# Nanobody substitutions against a Nitrospirota RNA-binding protein

Target, an RNA-binding protein from Nitrospirota (possibly one domain of it): MCDLKAYVRKNGSEREELLLESVNQVRSEGDEVILRNLFGEEVRVRGLVREVSLVKSRLVVEQV

Starting nanobody, numbered sequentially along its chain: QVQLVESGGGLVRTGGSLRLSCAASGSISSIGVAKWYRQAPGLQREWIATIYDEETFSYASSVEGRFTGSRENEETVYLYLNNLEPEDTAVYYCEVILRGEEEKYWGQGTQVTVSS

Here is the predicted structure of the unmutated complex.
Amino acid sequence: MCDLKAYVRKNGSEREELLLESVNQVRSEGDEVILRNLFGEEVRVRGLVREVSLVKSRLVVEQV
Amino acid sequence: QVQLVESGGGLVRTGGSLRLSCAASGSISSIGVAKWYRQAPGLQREWIATIYDEETFSYASSVEGRFTGSRENEETVYLYLNNLEPEDTAVYYCEVILRGEEEKYWGQGTQVTVSS
């Protein structure tokens, strides 16, 4: 099963902030990305999914 | 050393309201993500809310519509508890990830007791 660390970065920035660990679901609602983990916890971010890497076990949301 | 302190708990009647706060202090204490949990006696800890920035919040279905998160500044977040019911009785905990870090920090919790 996927078990990703989800990061956010601001548009034009290289800096990333950890939002949520063990993410296994990602969905969009309007201009927001909703991240849900194995434990049912959620984080919302206004932005777009920019990168998903199963090899690195990570995803990145670019915040708008 | 970063210190987290939850506060604002207390005894309140059914239908009442409380404001919980989670404050970080220490060297560089900018809160990135804050999560609120609660644990009633004999039960597993339950995630109830996540606050990232001033306008993006997530809530567990058990509290949605009654609880509202708020971000005061870089070091403090709030959880407003409205229309409280006896089943909301629990110790409430704040867990944070500071900006630029991946380490999680916790407080000792604040007791909320809702009477009929």

All structures and binding changes here are computed predictions, not measurements.

## 1. R99H

For the R99H variant, binding to the target probably deteriorates. In CDR3, arginine forms a salt bridge with target E17. Histidine touches and hydrogen-bonds to target R15 and E17, but gives up the charge pairing. Binder D53 gains a salt bridge to target K10, while binder T50, Y52 and T56 lose hydrogen bonds. The starting design remains the running best.

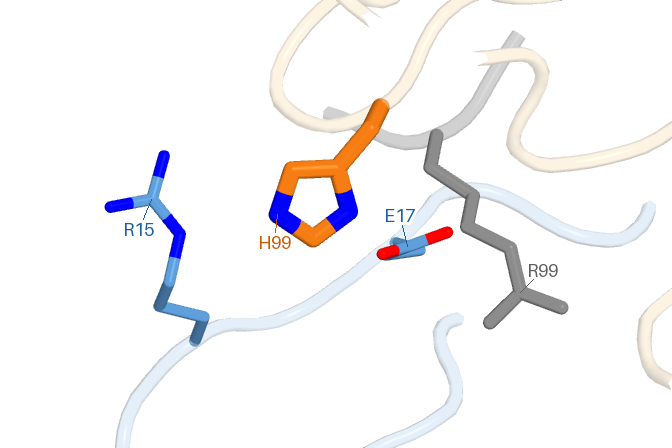
R99H beside target R15 and E17, with the old side chain gray, the new one orange and target residues blue. Each close-up shows one of several predicted models, with close polar atoms joined by dashes; the text counts only contacts that most of the models share.

## 2. Y52L

If Y52L were made, binding would probably be compromised. The CDR2 tyrosine rests against target V8 and L19 and hydrogen-bonds to target E17. Leucine, shorter and without a hydroxyl, keeps only V8, and new polar contacts elsewhere apparently fail to compensate. The substitution is dropped.

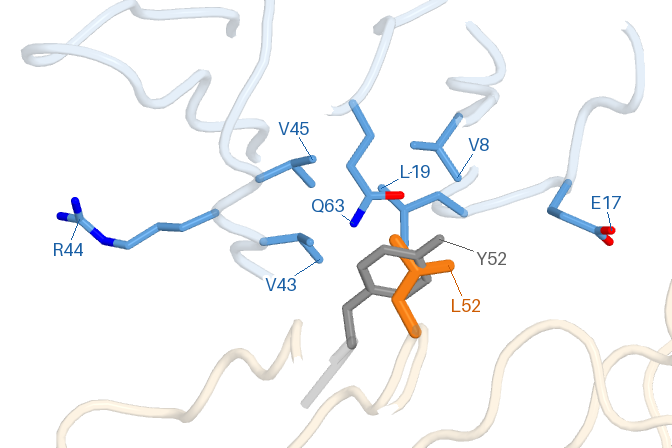
Y52L with target V8, E17 and L19.

## 3. V33N, T50N, D53F

Following V33N, T50N and D53F, the modelled complex is much less stable. Originally, V33 in CDR1 grazes target L18 and L19. In CDR2, T50 contacts target V43 and the E42 backbone, and D53 hydrogen-bonds to target Q63. The variant has no reliable placement, so no single substitution can be blamed, and none is kept.

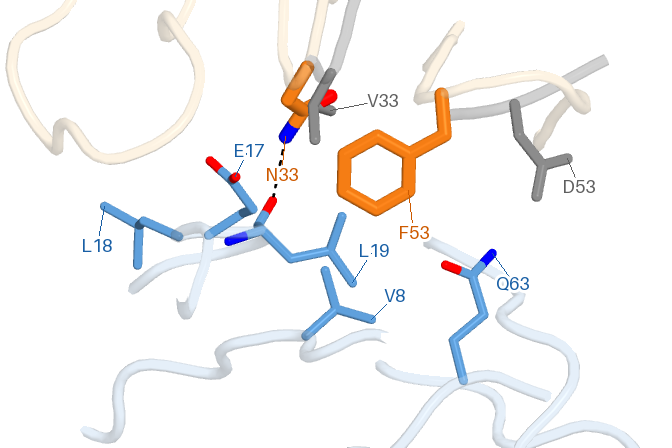
D53F and V33N with target L18, L19 and Q63.

## 4. Y52L, I97R, R99H

The predicted takeaway for Y52L, I97R and R99H: binding improves. In CDR3, arginine preserves the isoleucine's contact with target L18 and adds a salt bridge to target E21. L52 sits against target V8, and H99 meets target R15 and E17. Binder K35, D53 and T56 gain polar contacts with the target's L19 backbone, K10 and Q63, respectively, though some other contacts disappear.

Since Y52L and R99H each fare worse alone, I97R plausibly drives the gain, but it may depend on its partners. This design becomes the running best.

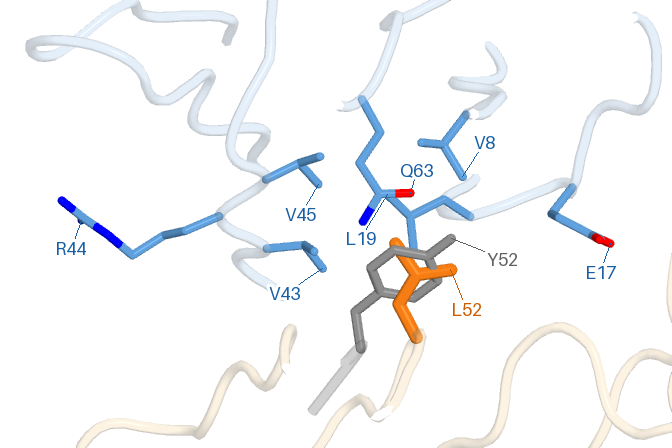
Y52L, one of this design's substitutions, with target V8, E17 and L19.

## 5. D53R

According to the prediction, the D53R variant binds far worse than the running best. Aspartate pairs with target K10 and hydrogen-bonds to target Q63. Arginine does neither and only brushes target E17. A positive charge is probably unwelcome so near the lysine, and D53 stays.

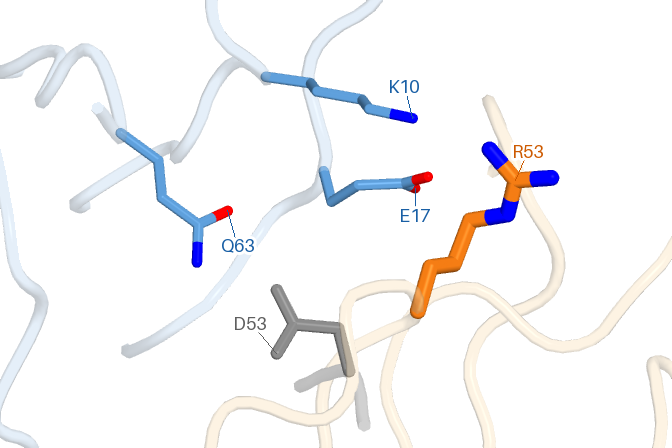
D53R with target K10, E17 and Q63.

## 6. K35R, S58R, G100T

For the variant with K35R, S58R and G100T, binding probably deteriorates sharply. Beforehand, K35 in CDR1 links target E41 and the L19 backbone, S58 in CDR2 meets target V43 and the R44 backbone, and the G100 backbone in CDR3 bonds to target E17. Larger residues may crowd these sites, but the model finds no dependable pose to show this. All are discarded.

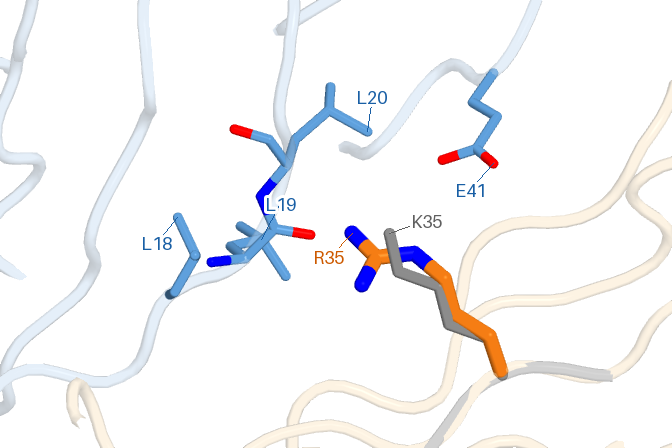
K35R, laid onto the earlier design's pose, with target L18, L19, L20 and E41.

## 7. I28D

If I28D were made, binding would probably be about the same. Neither residue at this CDR1 position contacts the target consistently, so the added charge has no evident partner. The running best keeps I28.

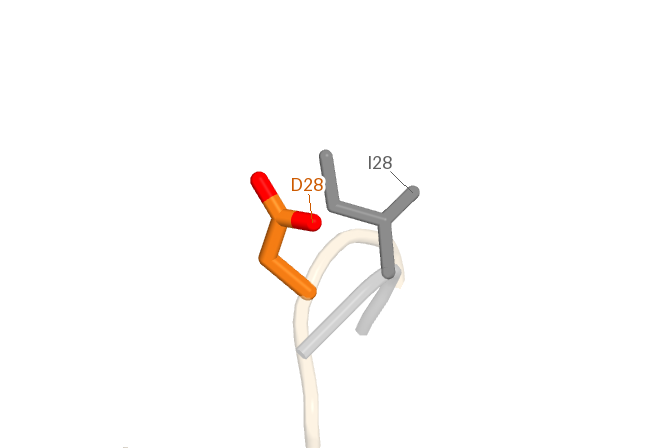
I28D, with no target residue close enough to draw.

## 8. V33F, L52K, D53I

Following V33F, L52K and D53I, the predicted complex is far less stable. V33 and L52 normally lie against target L19 and V8. The substitutions add bulk and charge at that hydrophobic patch and remove the carboxylate facing target K10. Any of these could matter, but the variant's pose is too uncertain to interpret. None carries forward.

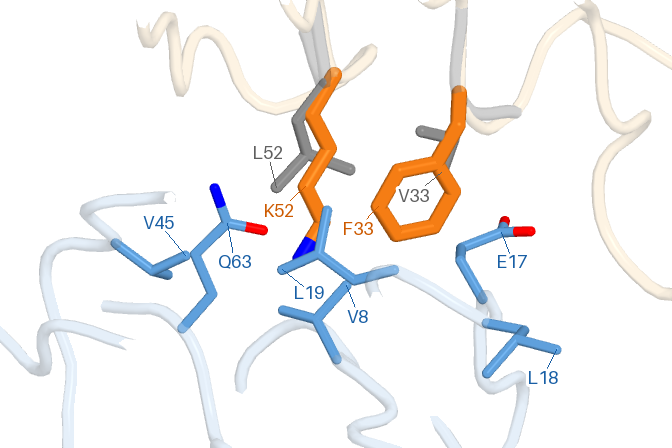
V33F and L52K, laid onto the earlier design's pose, with target V8, E17, L18 and L19.

## 9. T56I

For T56I, the computed takeaway is that binding deteriorates. The CDR2 threonine touches target V45 and hydrogen-bonds to target Q63. Isoleucine spreads across target V8, L19, V45 and Q63 but cannot make that bond. Binder D53 also loses its bond to Q63, and binder L52 leaves V8, suggesting that the extra bulk displaces useful neighbours. T56 stays.

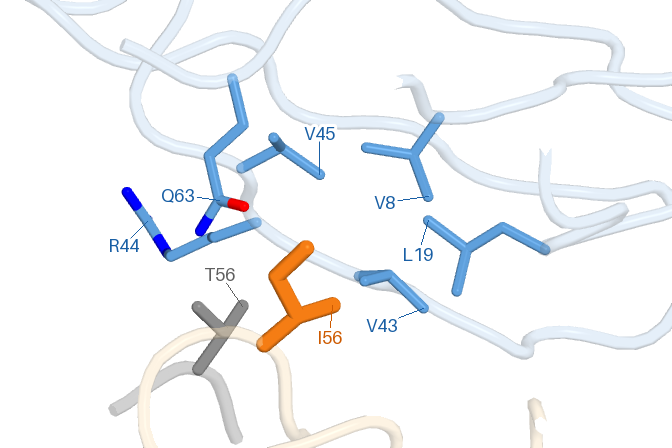
T56I with target V8, L19, V45 and Q63.

## 10. S30G

According to the prediction, the S30G variant binds better than the running best. Neither residue has a persistent target contact, so the interface does not explain the gain. Glycine might let CDR1 adopt a more suitable shape. This design is the new running best.

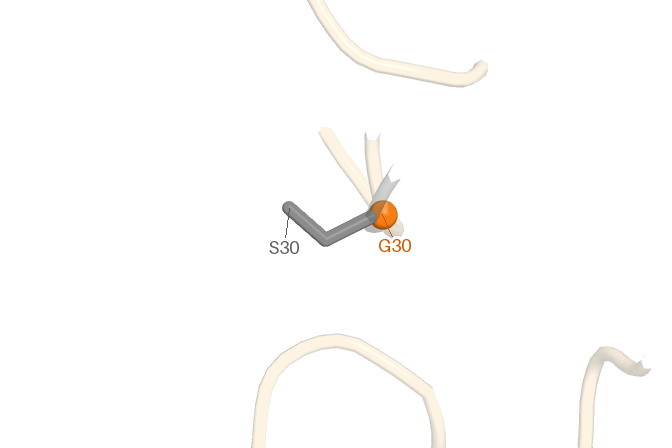
S30G, with no target residue within drawing range.

## 11. H99W

For the H99W variant, binding probably weakens greatly. Histidine contacts target R15 and hydrogen-bonds to target E17, whereas tryptophan merely lies against E17. Binder E102 also stops packing against target Y7. Despite new salt bridges elsewhere, the large ring seems poorly suited to this charged site, and H99 is retained.

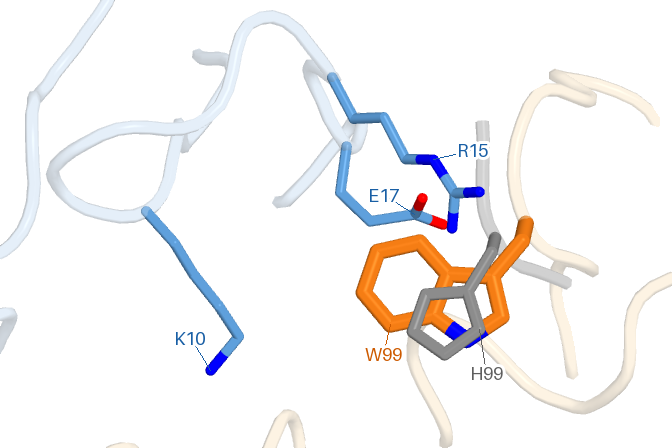
H99W with target K10, R15 and E17.

## 12. G32L, V33P, T56G

If G32L, V33P and T56G were made, binding would probably suffer. In CDR1, leucine makes fuller contact with target E17 than glycine does, and proline keeps valine's contact with target L19. G56 loses the hydrogen bond to target Q63, and binder D53 separates from target K10. These losses may outweigh the gains, though the substitutions cannot be judged individually. The set is dropped.

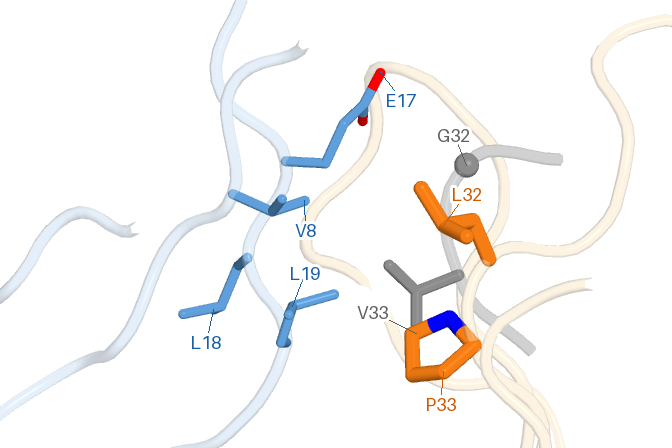
V33P and G32L with target V8, E17, L18 and L19.

## 13. E101A

Following E101A, the modelled complex is about equally stable. This CDR3 glutamate has no regular target partner, and alanine only skims target L18, so the charge appears dispensable. The running best is unchanged.

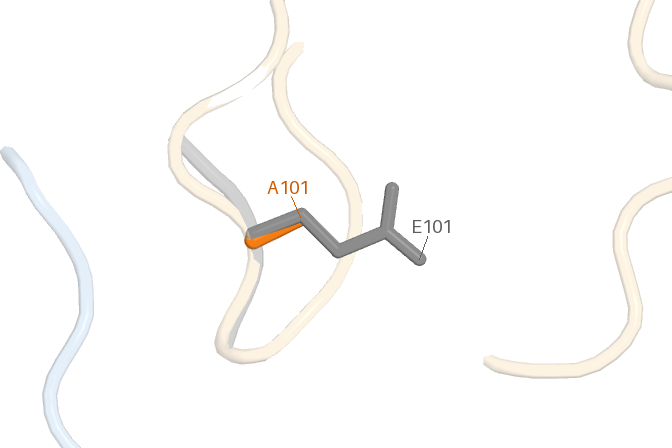
E101A, with no target residue near enough to show.

## 14. R97N, L98V, G100L

The expected result of R97N, L98V and G100L is weaker binding. Asparagine gives up the salt bridge to target E21 and most contact with target L18. V98, like the leucine before it, hardly reaches target E17. L100 keeps the backbone bond to E17 and touches target R15, which binder H99 leaves. Losing R97 is a plausible cause, though not isolated here. None is adopted.

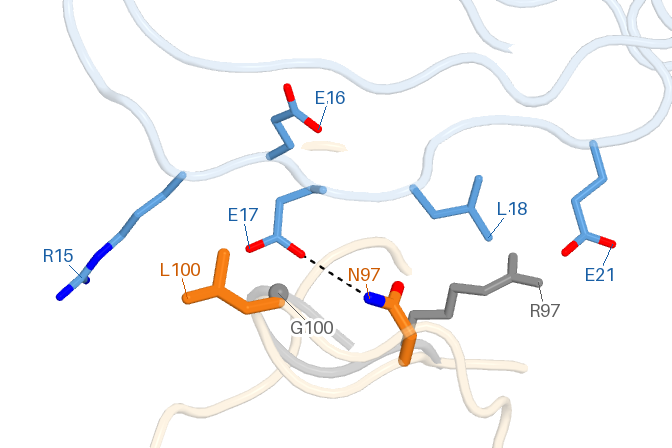
G100L and R97N with target R15, E17, L18 and E21.

## 15. D53T

According to the prediction, the D53T variant binds worse than the running best. Neutral threonine loses the salt bridge to target K10 and scarcely reaches target Q63. The penalty is milder than with arginine, consistent with removing a favorable charge costing less than reversing it. D53 stays.

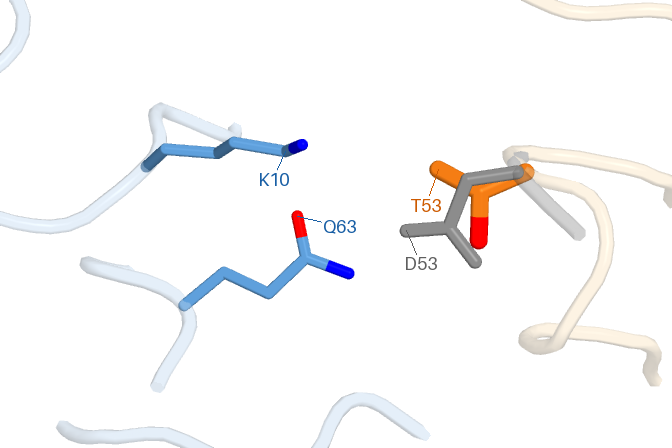
D53T with target K10 and Q63.

## 16. L52Q, D53L, K104R

For the variant with L52Q, D53L and K104R, binding probably deteriorates severely. A polar residue replaces the leucine facing target V8, and a nonpolar one replaces the aspartate facing target K10. K104 in CDR3 only grazes target E21 beforehand. The other position 53 variants make D53L a suspect, but no trustworthy pose emerges, and the set is discarded.

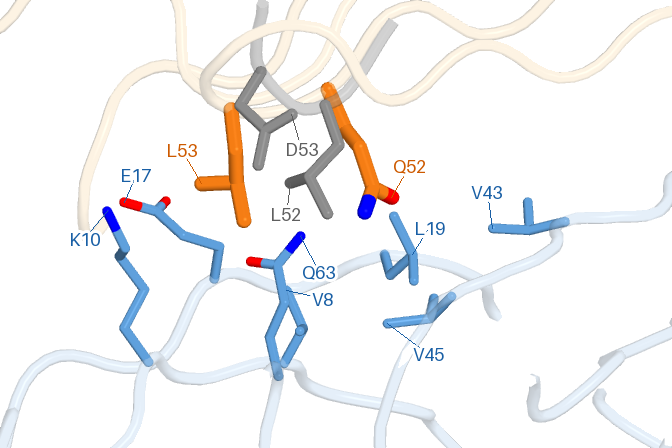
D53L and L52Q with target V8, K10 and Q63.

## 17. R97Y

If R97Y were made, binding would probably be badly compromised. Tyrosine still lies against target L18 but cannot form the salt bridge to target E21. Binder K104 takes up that pairing, apparently without compensating, and binder G100 loses its bond to target E17. This single substitution supports the importance of R97, which stays.

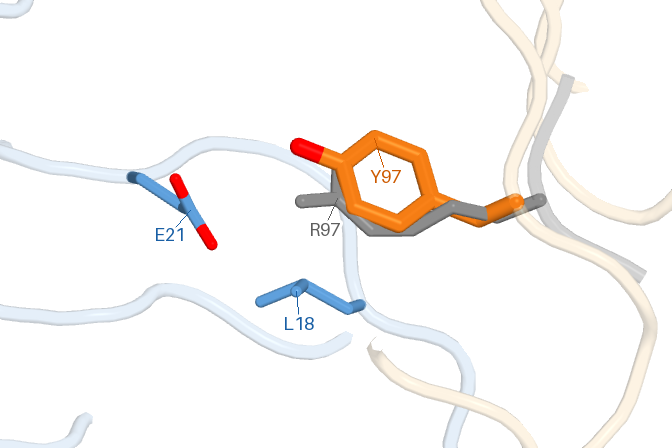
R97Y with target L18 and E21.

## 18. F57I

Following F57I, the predicted complex is more stable. Neither residue at this CDR2 position holds a lasting target contact. Neighbouring binder T56 regains contact with target V45, so the benefit may be indirect. The substitution is kept.

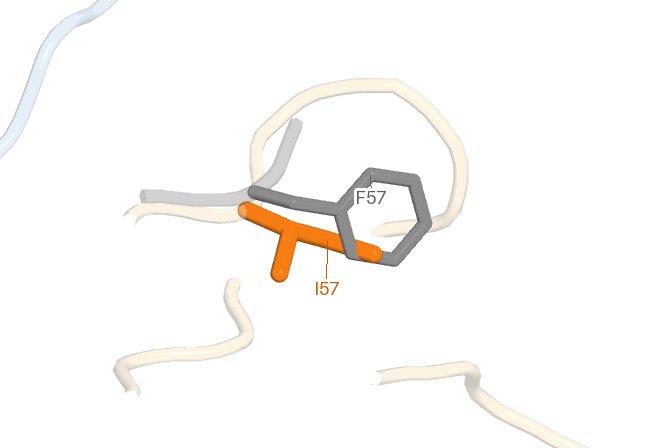
F57I, with no target residue close enough to appear.

## The best design

The overall best carries S30G, Y52L, F57I, I97R and R99H. Its interface is modelled with confidence, and it is predicted to bind far better than the starting nanobody.

Final sequence: QVQLVESGGGLVRTGGSLRLSCAASGSISGIGVAKWYRQAPGLQREWIATILDEETISYASSVEGRFTGSRENEETVYLYLNNLEPEDTAVYYCEVRLHGEEEKYWGQGTQVTVSS

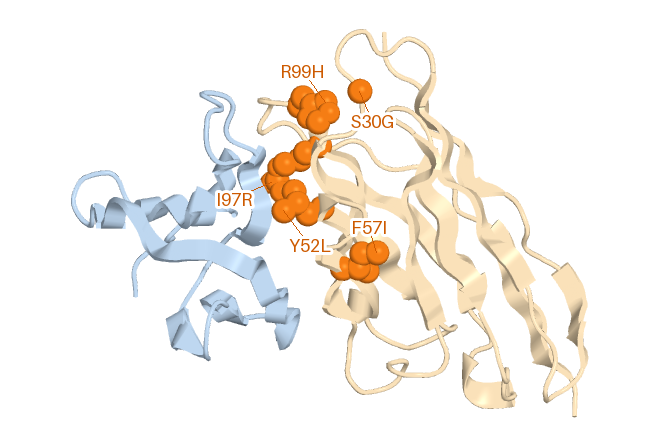
The whole final complex, with the target pale blue, the binder pale orange and side chains that differ from the start as orange spheres.

## What this target wants

The predictions favor matched charges around a modest hydrophobic patch. Single substitutions most clearly support an aspartate at binder 53, serving target K10 and Q63, and an arginine at binder 97, spanning target L18 and E21. They also favor a small hydrogen-bonding residue at binder 56, and histidine over tryptophan at binder 99, beside target R15 and E17. H99 and L52 help, if at all, only in combination, since each lowers predicted binding in the starting design.

Other support comes mainly from the modelled contacts. Binder V33 and L52 cover target L19 and V8, and binder T50 and S58 lie against target V43. Binder K35, W47 and T50 engage target E41, while binder E102 meets target K5, Y7 and L18. Outside the interface, G30 and I57 are favored for less clear reasons.

The predictions argue against removing or reversing the charge at binder 53, placing large aromatic rings at 97 or 99, and trading the hydrogen bond at 56 for more hydrophobic contact.